Client: Which surface of the target does this nanobody cover? The target is an SRPBCC family protein from Glutamicibacter.

Target sequence: MVDVSTSIVIDRPLSMVAGYTMNPLNAPAWYRNIRSVRRLDQNDFGVGSRTAFEARFLGRDLSYTYEVTSMLEDEELVMATAQSPFPMRTTYRFEAMGPTATRVQSAQ

Starting nanobody: QVQLVETGGGLVQPGGSLRLSCTASGFDLVFRGVTWYRQAPGKQRELVAVIPALFGNTNYTDSVRGRFTISRDNTKNMVYLQMNSLKPEDTAVYYCNVPNSSSWGQGTQVTVSS

This is the structural model for those sequences.
Amino acid sequence: MVDVSTSIVIDRPLSMVAGYTMNPLNAPAWYRNIRSVRRLDQNDFGVGSRTAFEARFLGRDLSYTYEVTSMLEDEELVMATAQSPFPMRTTYRFEAMGPTATRVQSAQ
Amino acid sequence: QVQLVETGGGLVQPGGSLRLSCTASGFDLVFRGVTWYRQAPGKQRELVAVIPALFGNTNYTDSVRGRFTISRDNTKNMVYLQMNSLKPEDTAVYYCNVPNSSSWGQGTQVTVSS
Repeated sequence: MVDVSTSIVIDRPLSMVAGYTMNPLNAPAWYRNIRSVRRLDQNDFGVGSRTAFEARFLGRDLSYTYEVTSMLEDEELVMATAQSPFPMRTTYRFEAMGPTATRVQSAQ
Repeated sequence: QVQLVETGGGLVQPGGSLRLSCTASGFDLVFRGVTWYRQAPGKQRELVAVIPALFGNTNYTDSVRGRFTISRDNTKNMVYLQMNSLKPEDTAVYYCNVPNSSSWGQGTQVTVSS
């Protein structure tokens, strides 16, 4: 089991960065290895929502389902596997660095 | 639909330099990884350089490593490819694109010729 934590500062306001990053349908925009993302429910996105991902890992295709386990507006999104070949968890945290800059921390 | 425009190409002598620009309209590149590709006549389009959006490192195909630098300017919503020490083998149409897009721009021609 490997925990990886990384952080970057994005030159955009907190609500813009958090709103964009917390939408799992946007993940292919910044993770080149994610080929497709599909919501599995029709309700508003929130805790308990499930999203199917298709990605490429080490030259092979990987399909997994993440479920939102925590969601705090402009603060935190936590997702963990509901169906996957192996357990995974992703945590995003957001912090304003001023009115036009945001720190994004990712832990996996 | 995503619209990307490539500019900055031209004719240069071997050893010369060019800076290509990738500009987006209608969306914010700050959240997108960007890849530069090139296609020489009669060849398949090949990856040249990658700059990730949020996490990860820039990367380059071996033939350009050390000579080309990909960078971004989020205030101008642009991504650049600085090409130094150009060789005739770098002659191609250069394109930028974002992950999982099937739309390609017109590209920008780079010609390295004595």

Consultant: The surface in question combines helices, strands and loops, though the starting nanobody has no reliable placement on it. All the structures and binding effects here are computed predictions, with no laboratory measurement behind them. Numbering runs sequentially along each chain, without an antibody scheme.

Client: The first trial is Gly33Ile, in CDR1. What happens?

Consultant: It is predicted to improve binding greatly and becomes the incumbent, the design that further mutations build on. The nanobody now settles into place, with Ile33 making a backbone-to-backbone hydrogen bond to target Ala29 and lying against target Trp30, Tyr31 and Arg32. Its branched hydrocarbon probably supplies a fit that glycine, lacking a side chain, cannot.

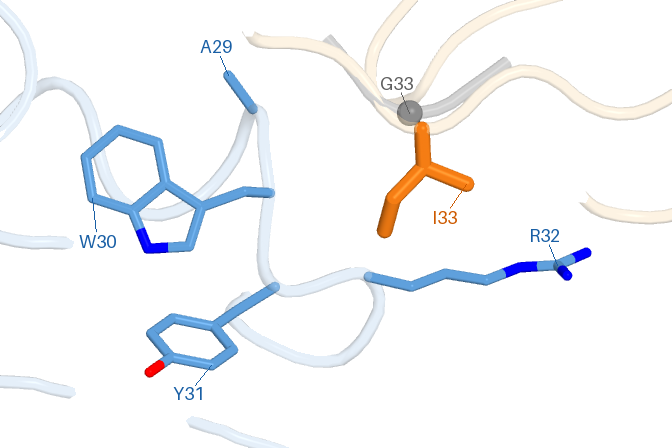
Gly33Ile with target Ala29, Trp30, Tyr31 and Arg32, showing the old residue in gray, the new in orange and the target in blue. Dashes in these pictures mark polar contacts in a single prediction; some don't hold up in repeat predictions, and the text doesn't count them.

Client: What about Ala53Gly, in CDR2?

Consultant: That is expected to be a weaker binder. Alanine rests against target Trp30, whereas glycine forms a backbone hydrogen bond with it. In this setting, the bond apparently does not make up for the missing methyl group.

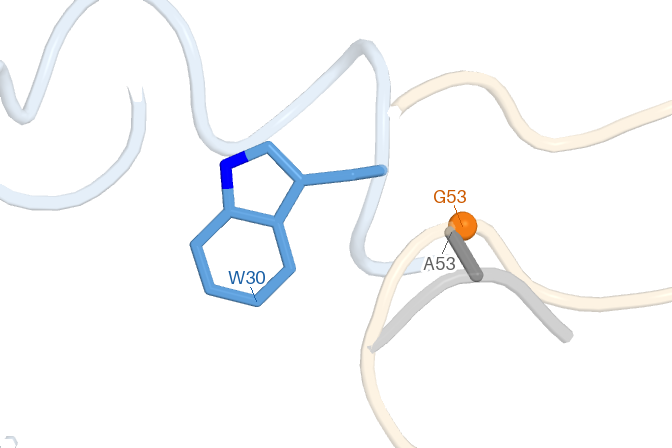
Ala53Gly beside target Trp30.

Client: And Ile33Leu + Asn100Gly, in CDR1 and CDR3?

Consultant: The pair is predicted to impair binding. Leucine keeps the bond to target Ala29 but loses target Tyr31, and glycine gives up a faint contact with target Pro28. Binder Phe55 also leaves target Trp30. Isoleucine's shape may fit better, but neither mutation is isolated.

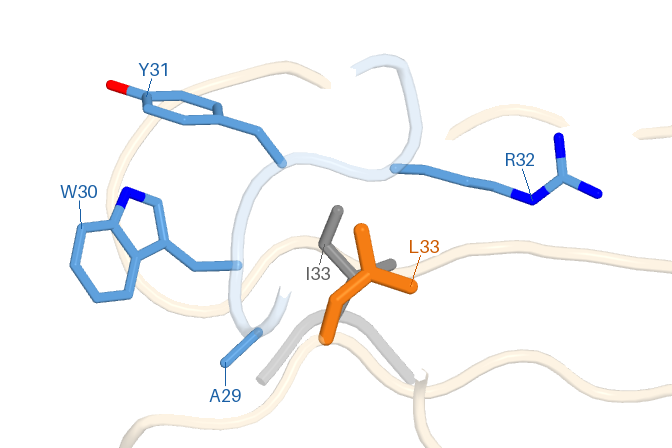
Ile33Leu with target Ala29, Trp30, Tyr31 and Arg32.

Client: How does Phe55Leu + Asn100Trp fare, in CDR2 and CDR3?

Consultant: A weaker binder is expected. Leucine meets the same target residues as phenylalanine, namely Trp30, Tyr31, Tyr92 and Ser106, while tryptophan makes fuller contact with target Pro28. These contacts do not explain the decline.

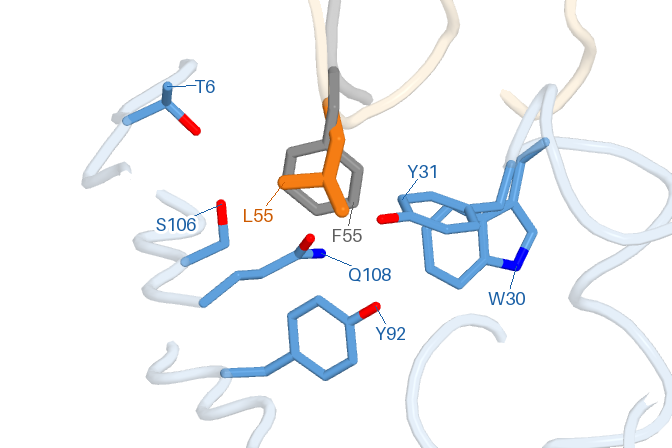
Phe55Leu with target Trp30, Tyr31, Tyr92 and Ser106.

Client: What does Ile33Ser do?

Consultant: It is predicted to impair binding, and the nanobody's placement becomes uncertain. Small, polar serine probably cannot replace isoleucine's packing along target Trp30, Tyr31 and Arg32.

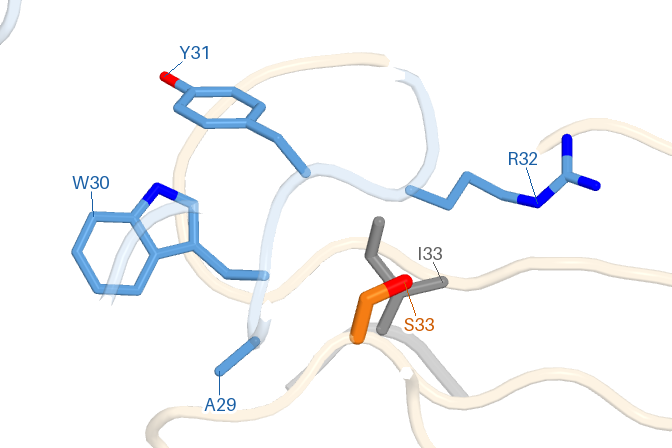
Ile33Ser with target Ala29, Trp30, Tyr31 and Arg32.

Client: And Asp28Gly, in CDR1?

Consultant: This is expected to be a much weaker binder. Aspartate forms a salt bridge with target Arg12, and with glycine no dependable complex emerges. That suggests the charge pair anchors the loop, though added flexibility could also matter.

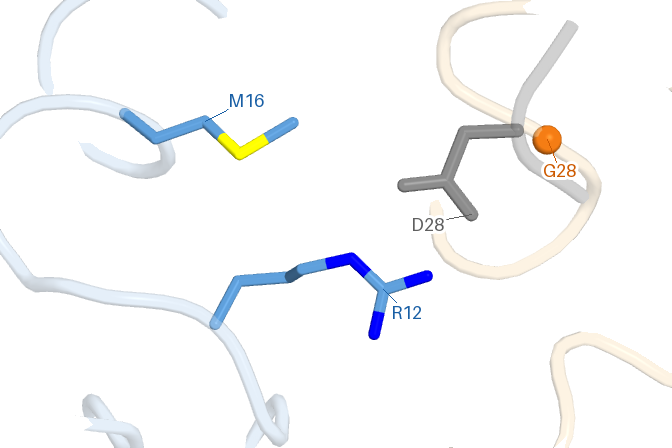
Asp28Gly near target Arg12 and Met16.

Client: What comes of Phe31Trp + Arg32Lys + Leu54Trp, across CDR1 and CDR2?

Consultant: Together they are predicted to impair binding. Binder Trp31 keeps target Met16, Val17 and Tyr20 and adds Arg12, while binder Lys32 only grazes target Ala29. Binder Trp54 extends beyond target Ile10 and Trp30 to Ile8, Tyr20 and Thr21, although binder Val30 loses target Ile10. Touching more residues need not mean fitting better, and the cause remains unclear.

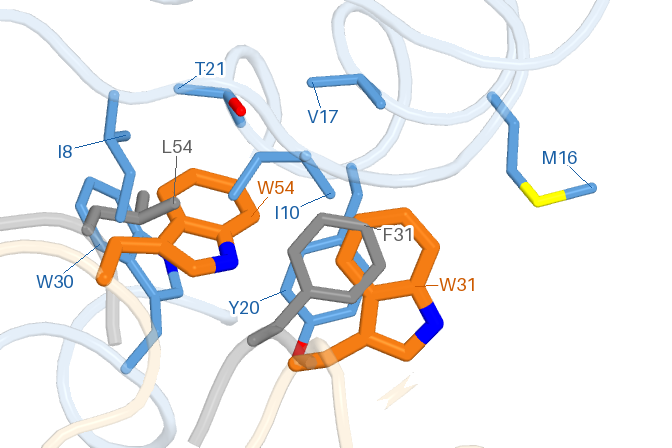
Phe31Trp + Leu54Trp with target Ile8, Ile10, Met16, Val17, Tyr20, Thr21 and Trp30.

Client: And Phe31Ile alone?

Consultant: It is expected to be a weaker binder. Isoleucine retains target Tyr20 but loses Met16 and Val17, with mixed shifts elsewhere. The phenyl ring seems better sized to span this hydrophobic stretch of helix.

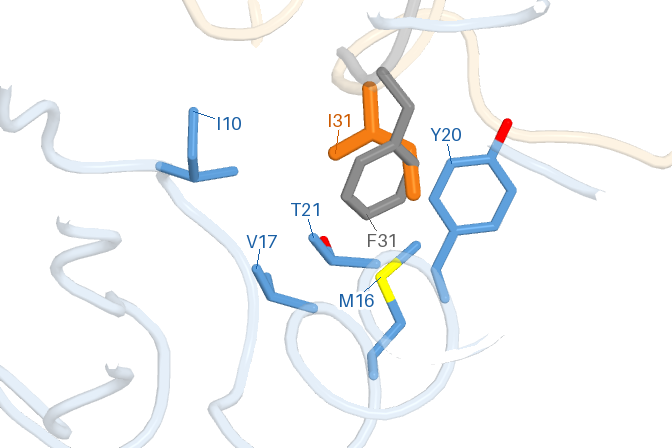
Phe31Ile with target Met16, Val17 and Tyr20.

Client: What about Ala53Phe?

Consultant: It is predicted to impair binding severely, leaving no convincing arrangement of the two chains. The space alanine occupies beside target Trp30 is probably too tight for a ring.

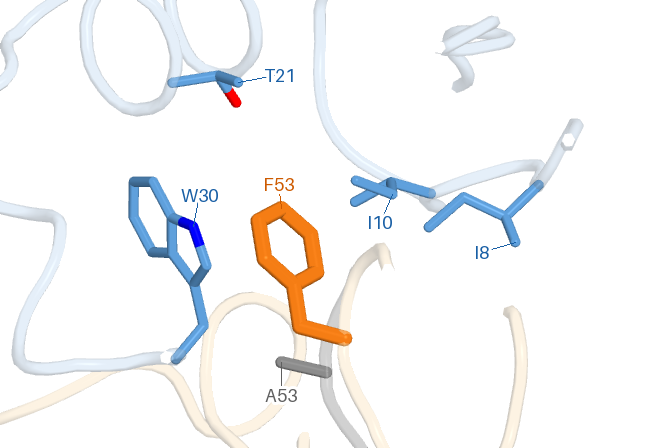
Ala53Phe with target Ile8, Ile10, Thr21 and Trp30.

Client: How does Pro99Lys do, in CDR3?

Consultant: It is expected to be a stronger binder and becomes the incumbent. Proline only brushes target Pro28 and Ala29. Lysine hydrogen-bonds to the target backbone at Pro28, Tyr31 and Ile34, and lies along Arg32. Its long chain plausibly delivers a charged amine to carbonyl oxygens, to which proline can donate nothing.

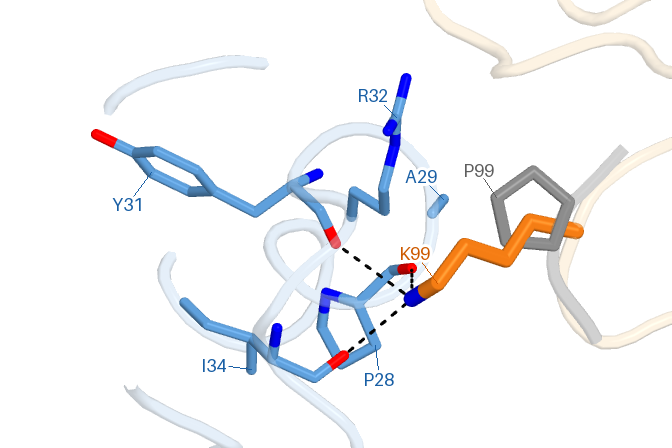
Pro99Lys with target Pro28, Ala29, Tyr31, Arg32 and Ile34.

Client: And Val30Tyr, in CDR1?

Consultant: A much weaker binder is expected. Valine contacts target Arg12, while tyrosine also reaches Ile10 and Asp11, bonding to the latter's backbone. However, binder Phe31 loses target Met16, so the bulky ring may disturb its neighbour's fit.

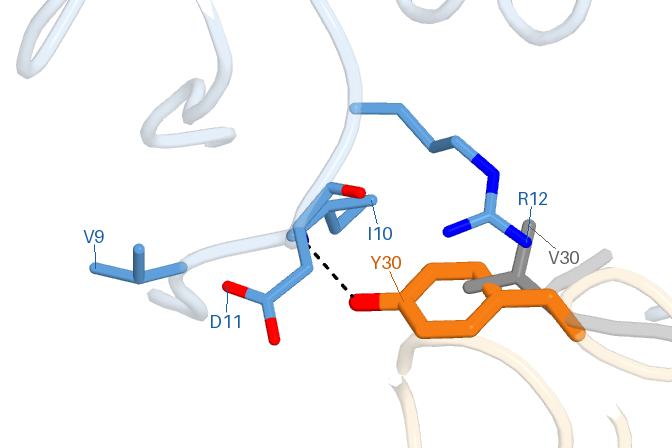
Val30Tyr with target Ile10, Asp11 and Arg12.

Client: What does Ser102Asp do, in CDR3?

Consultant: Predicted binding is essentially unchanged, so the incumbent stays. Neither side chain has a lasting contact with the target.

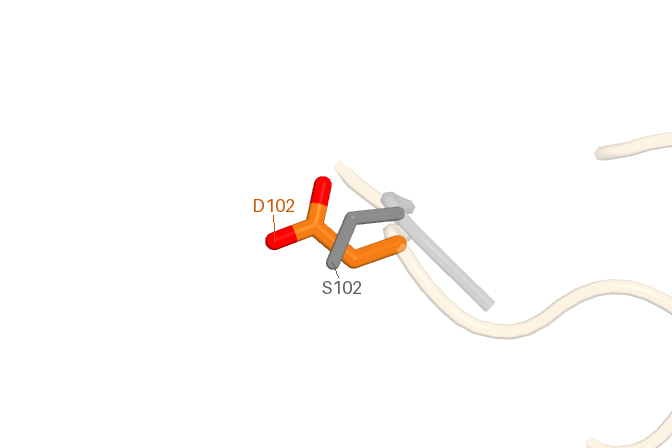
Ser102Asp, with no target residue close enough to draw.

Client: And Leu29Val + Pro52Glu, in CDR1 and CDR2?

Consultant: This combination is predicted to impair binding. Binder position 29 stays off the target. Unlike proline, Glu52 engages target Arg32 through packing, a salt bridge and a hydrogen bond to its backbone, while the binder's own Arg32 loses target Ala29. The contacts look mostly favorable and leave the result unexplained.

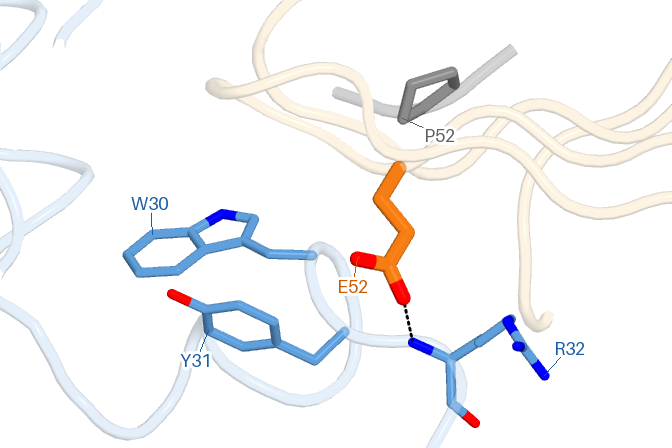
Pro52Glu with target Trp30, Tyr31 and Arg32.

Client: What about Phe55Tyr?

Consultant: That is expected to be a weaker binder. In the incumbent, phenylalanine covers the target's strands at Thr6, Ser7, Ile8, Val104 and Ser106. Tyrosine hydrogen-bonds to target Ser106 but trades Ser7, Ile8 and Val104 for Trp30 and Tyr31. Accommodating the hydroxyl may cost hydrophobic packing on the strands.

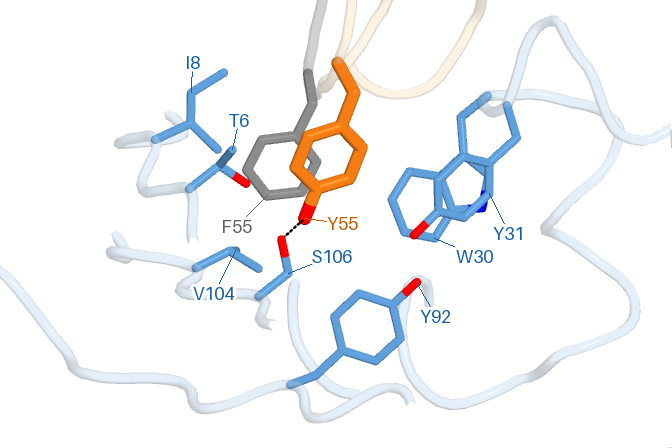
Phe55Tyr with target Thr6, Ile8, Trp30, Tyr31, Val104 and Ser106.

Client: How does Ala53Met + Phe55Gln + Lys99Arg fare?

Consultant: It is predicted to impair binding sharply, with no trustworthy complex to inspect. Methionine might crowd target Trp30, glutamine removes a ring from the strands, and arginine might not reproduce lysine's hydrogen bonds. Their effects cannot be separated.

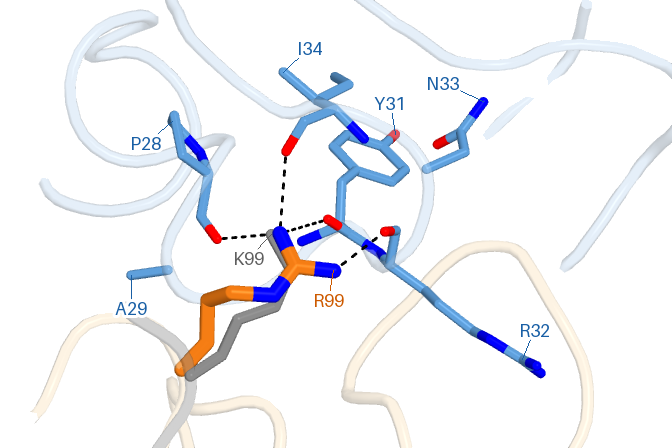
Lys99Arg with target Pro28, Tyr31, Arg32 and Ile34.

Client: And Pro52Glu + Ala53Gly + Ser102Asp?

Consultant: This is expected to be a much stronger binder, and all three enter the incumbent. Glu52 gains contact with target Tyr31 and Arg32 and bonds to the latter's backbone. Gly53 swaps packing for a backbone hydrogen bond with target Trp30, while Asp102 stays clear. Binder Phe31 gains a hydrogen bond to target Tyr20, and binder Lys99 loses its bond to target Tyr31.

None of these mutations brings a gain in its earlier trial. Perhaps glycine's flexibility lets the adjacent glutamate sit well, though no trial isolates that pair.

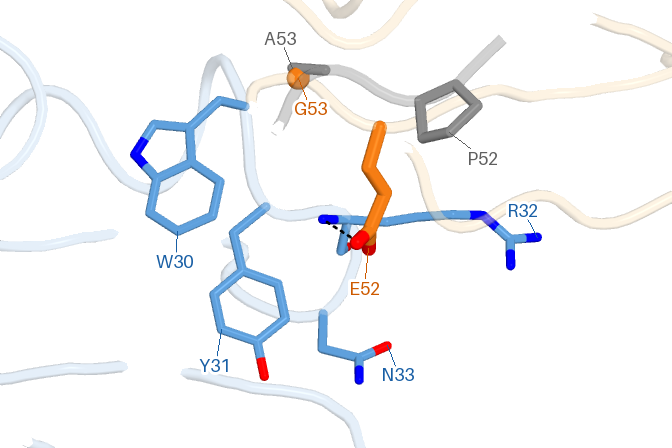
Pro52Glu + Ala53Gly with target Trp30, Tyr31, Arg32 and Asn33.

Client: What comes of Leu29Val + Asn100Gly?

Consultant: They are predicted to improve binding and are carried forward. Neither position holds the target before or after. Binder Val30 regains target Arg12, while binder Lys99 loses its bond to target Ile34. The contacts offer no clear explanation, so an indirect effect on loop shape is possible.

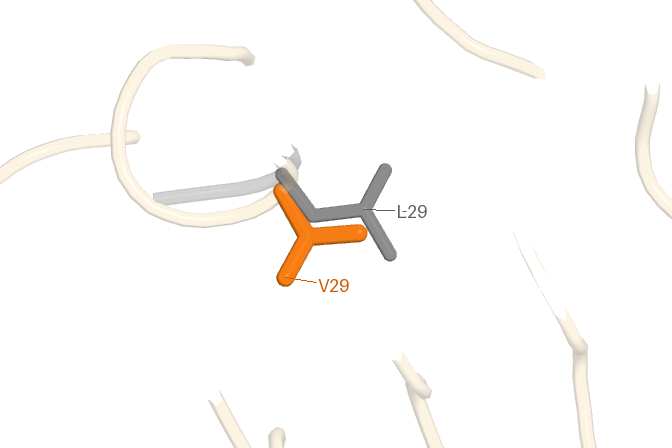
Leu29Val, with no target residue close enough to draw.

Client: And Val30Ile + Ile33Arg + Glu52Ser?

Consultant: A much weaker binder is expected, with no settled position on the target. Arginine puts positive charge near target Arg32 just as serine removes a negative one, and isoleucine adds bulk by target Ile10 and Arg12. Any of these could contribute.

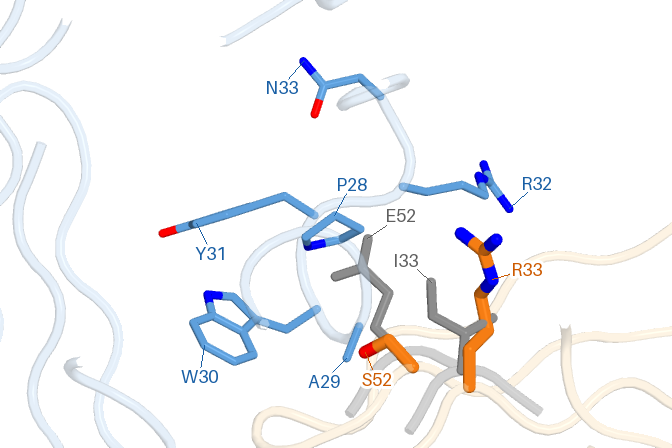
Ile33Arg + Glu52Ser with target Ala29, Trp30, Tyr31 and Arg32.

Client: What does Glu52Tyr do?

Consultant: It is predicted to impair binding greatly. Tyrosine leans on target Trp30 and Arg32 but lacks glutamate's bond to the target backbone. Despite new contacts elsewhere, binder Ile33 loses its bond to target Ala29 and its packing against Trp30 and Tyr31, suggesting that the ring dislodges it.

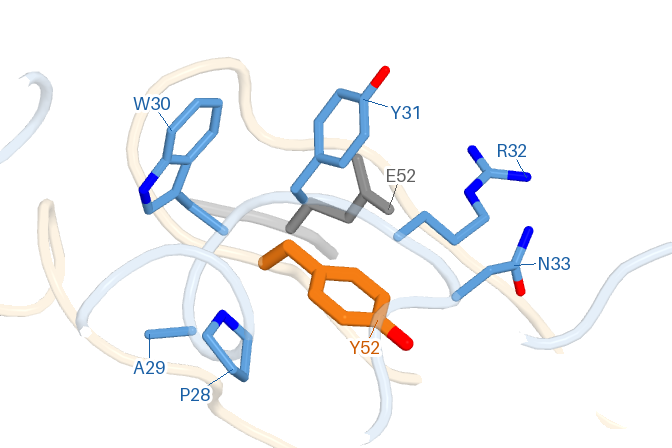
Glu52Tyr with target Ala29, Trp30, Tyr31 and Arg32.

Client: Which design is best overall?

Consultant: The incumbent carrying Leu29Val + Gly33Ile + Pro52Glu + Ala53Gly + Pro99Lys + Asn100Gly + Ser102Asp. It is expected to be a much stronger binder than the start, and its interface is modelled with confidence.

Final sequence: QVQLVETGGGLVQPGGSLRLSCTASGFDVVFRIVTWYRQAPGKQRELVAVIEGLFGNTNYTDSVRGRFTISRDNTKNMVYLQMNSLKPEDTAVYYCNVKGSDSWGQGTQVTVSS

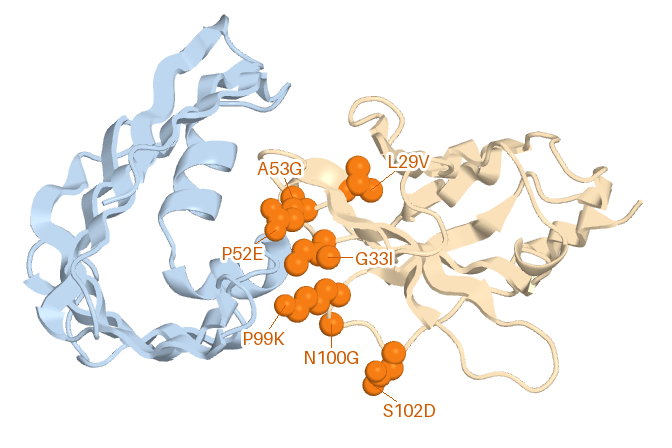
The whole final complex, with the target pale blue, the binder pale orange and the side chains that differ from the start as orange spheres.

Client: So what does this target want from a binder?

Consultant: Along target Pro28 to Arg32, the predictions favor close packing combined with hydrogen bonds to the backbone. The binder supplies these through branched, hydrophobic Ile33, the amine of Lys99, and Glu52 together with Gly53. Elsewhere they favor an acidic binder residue at 28 facing target Arg12, compact valine at 30, and phenylalanines at 31 and 55, against the target's helix and strands respectively.

They disfavor aromatic bulk at binder positions 30, 52 and 53, glycine at 28, a small polar residue at 33, a shorter side chain at 31 and an added hydroxyl at 55. Extra contacts alone are a poor guide to predicted binding, and a mutation that disappoints in one setting can belong to a favored combination in another.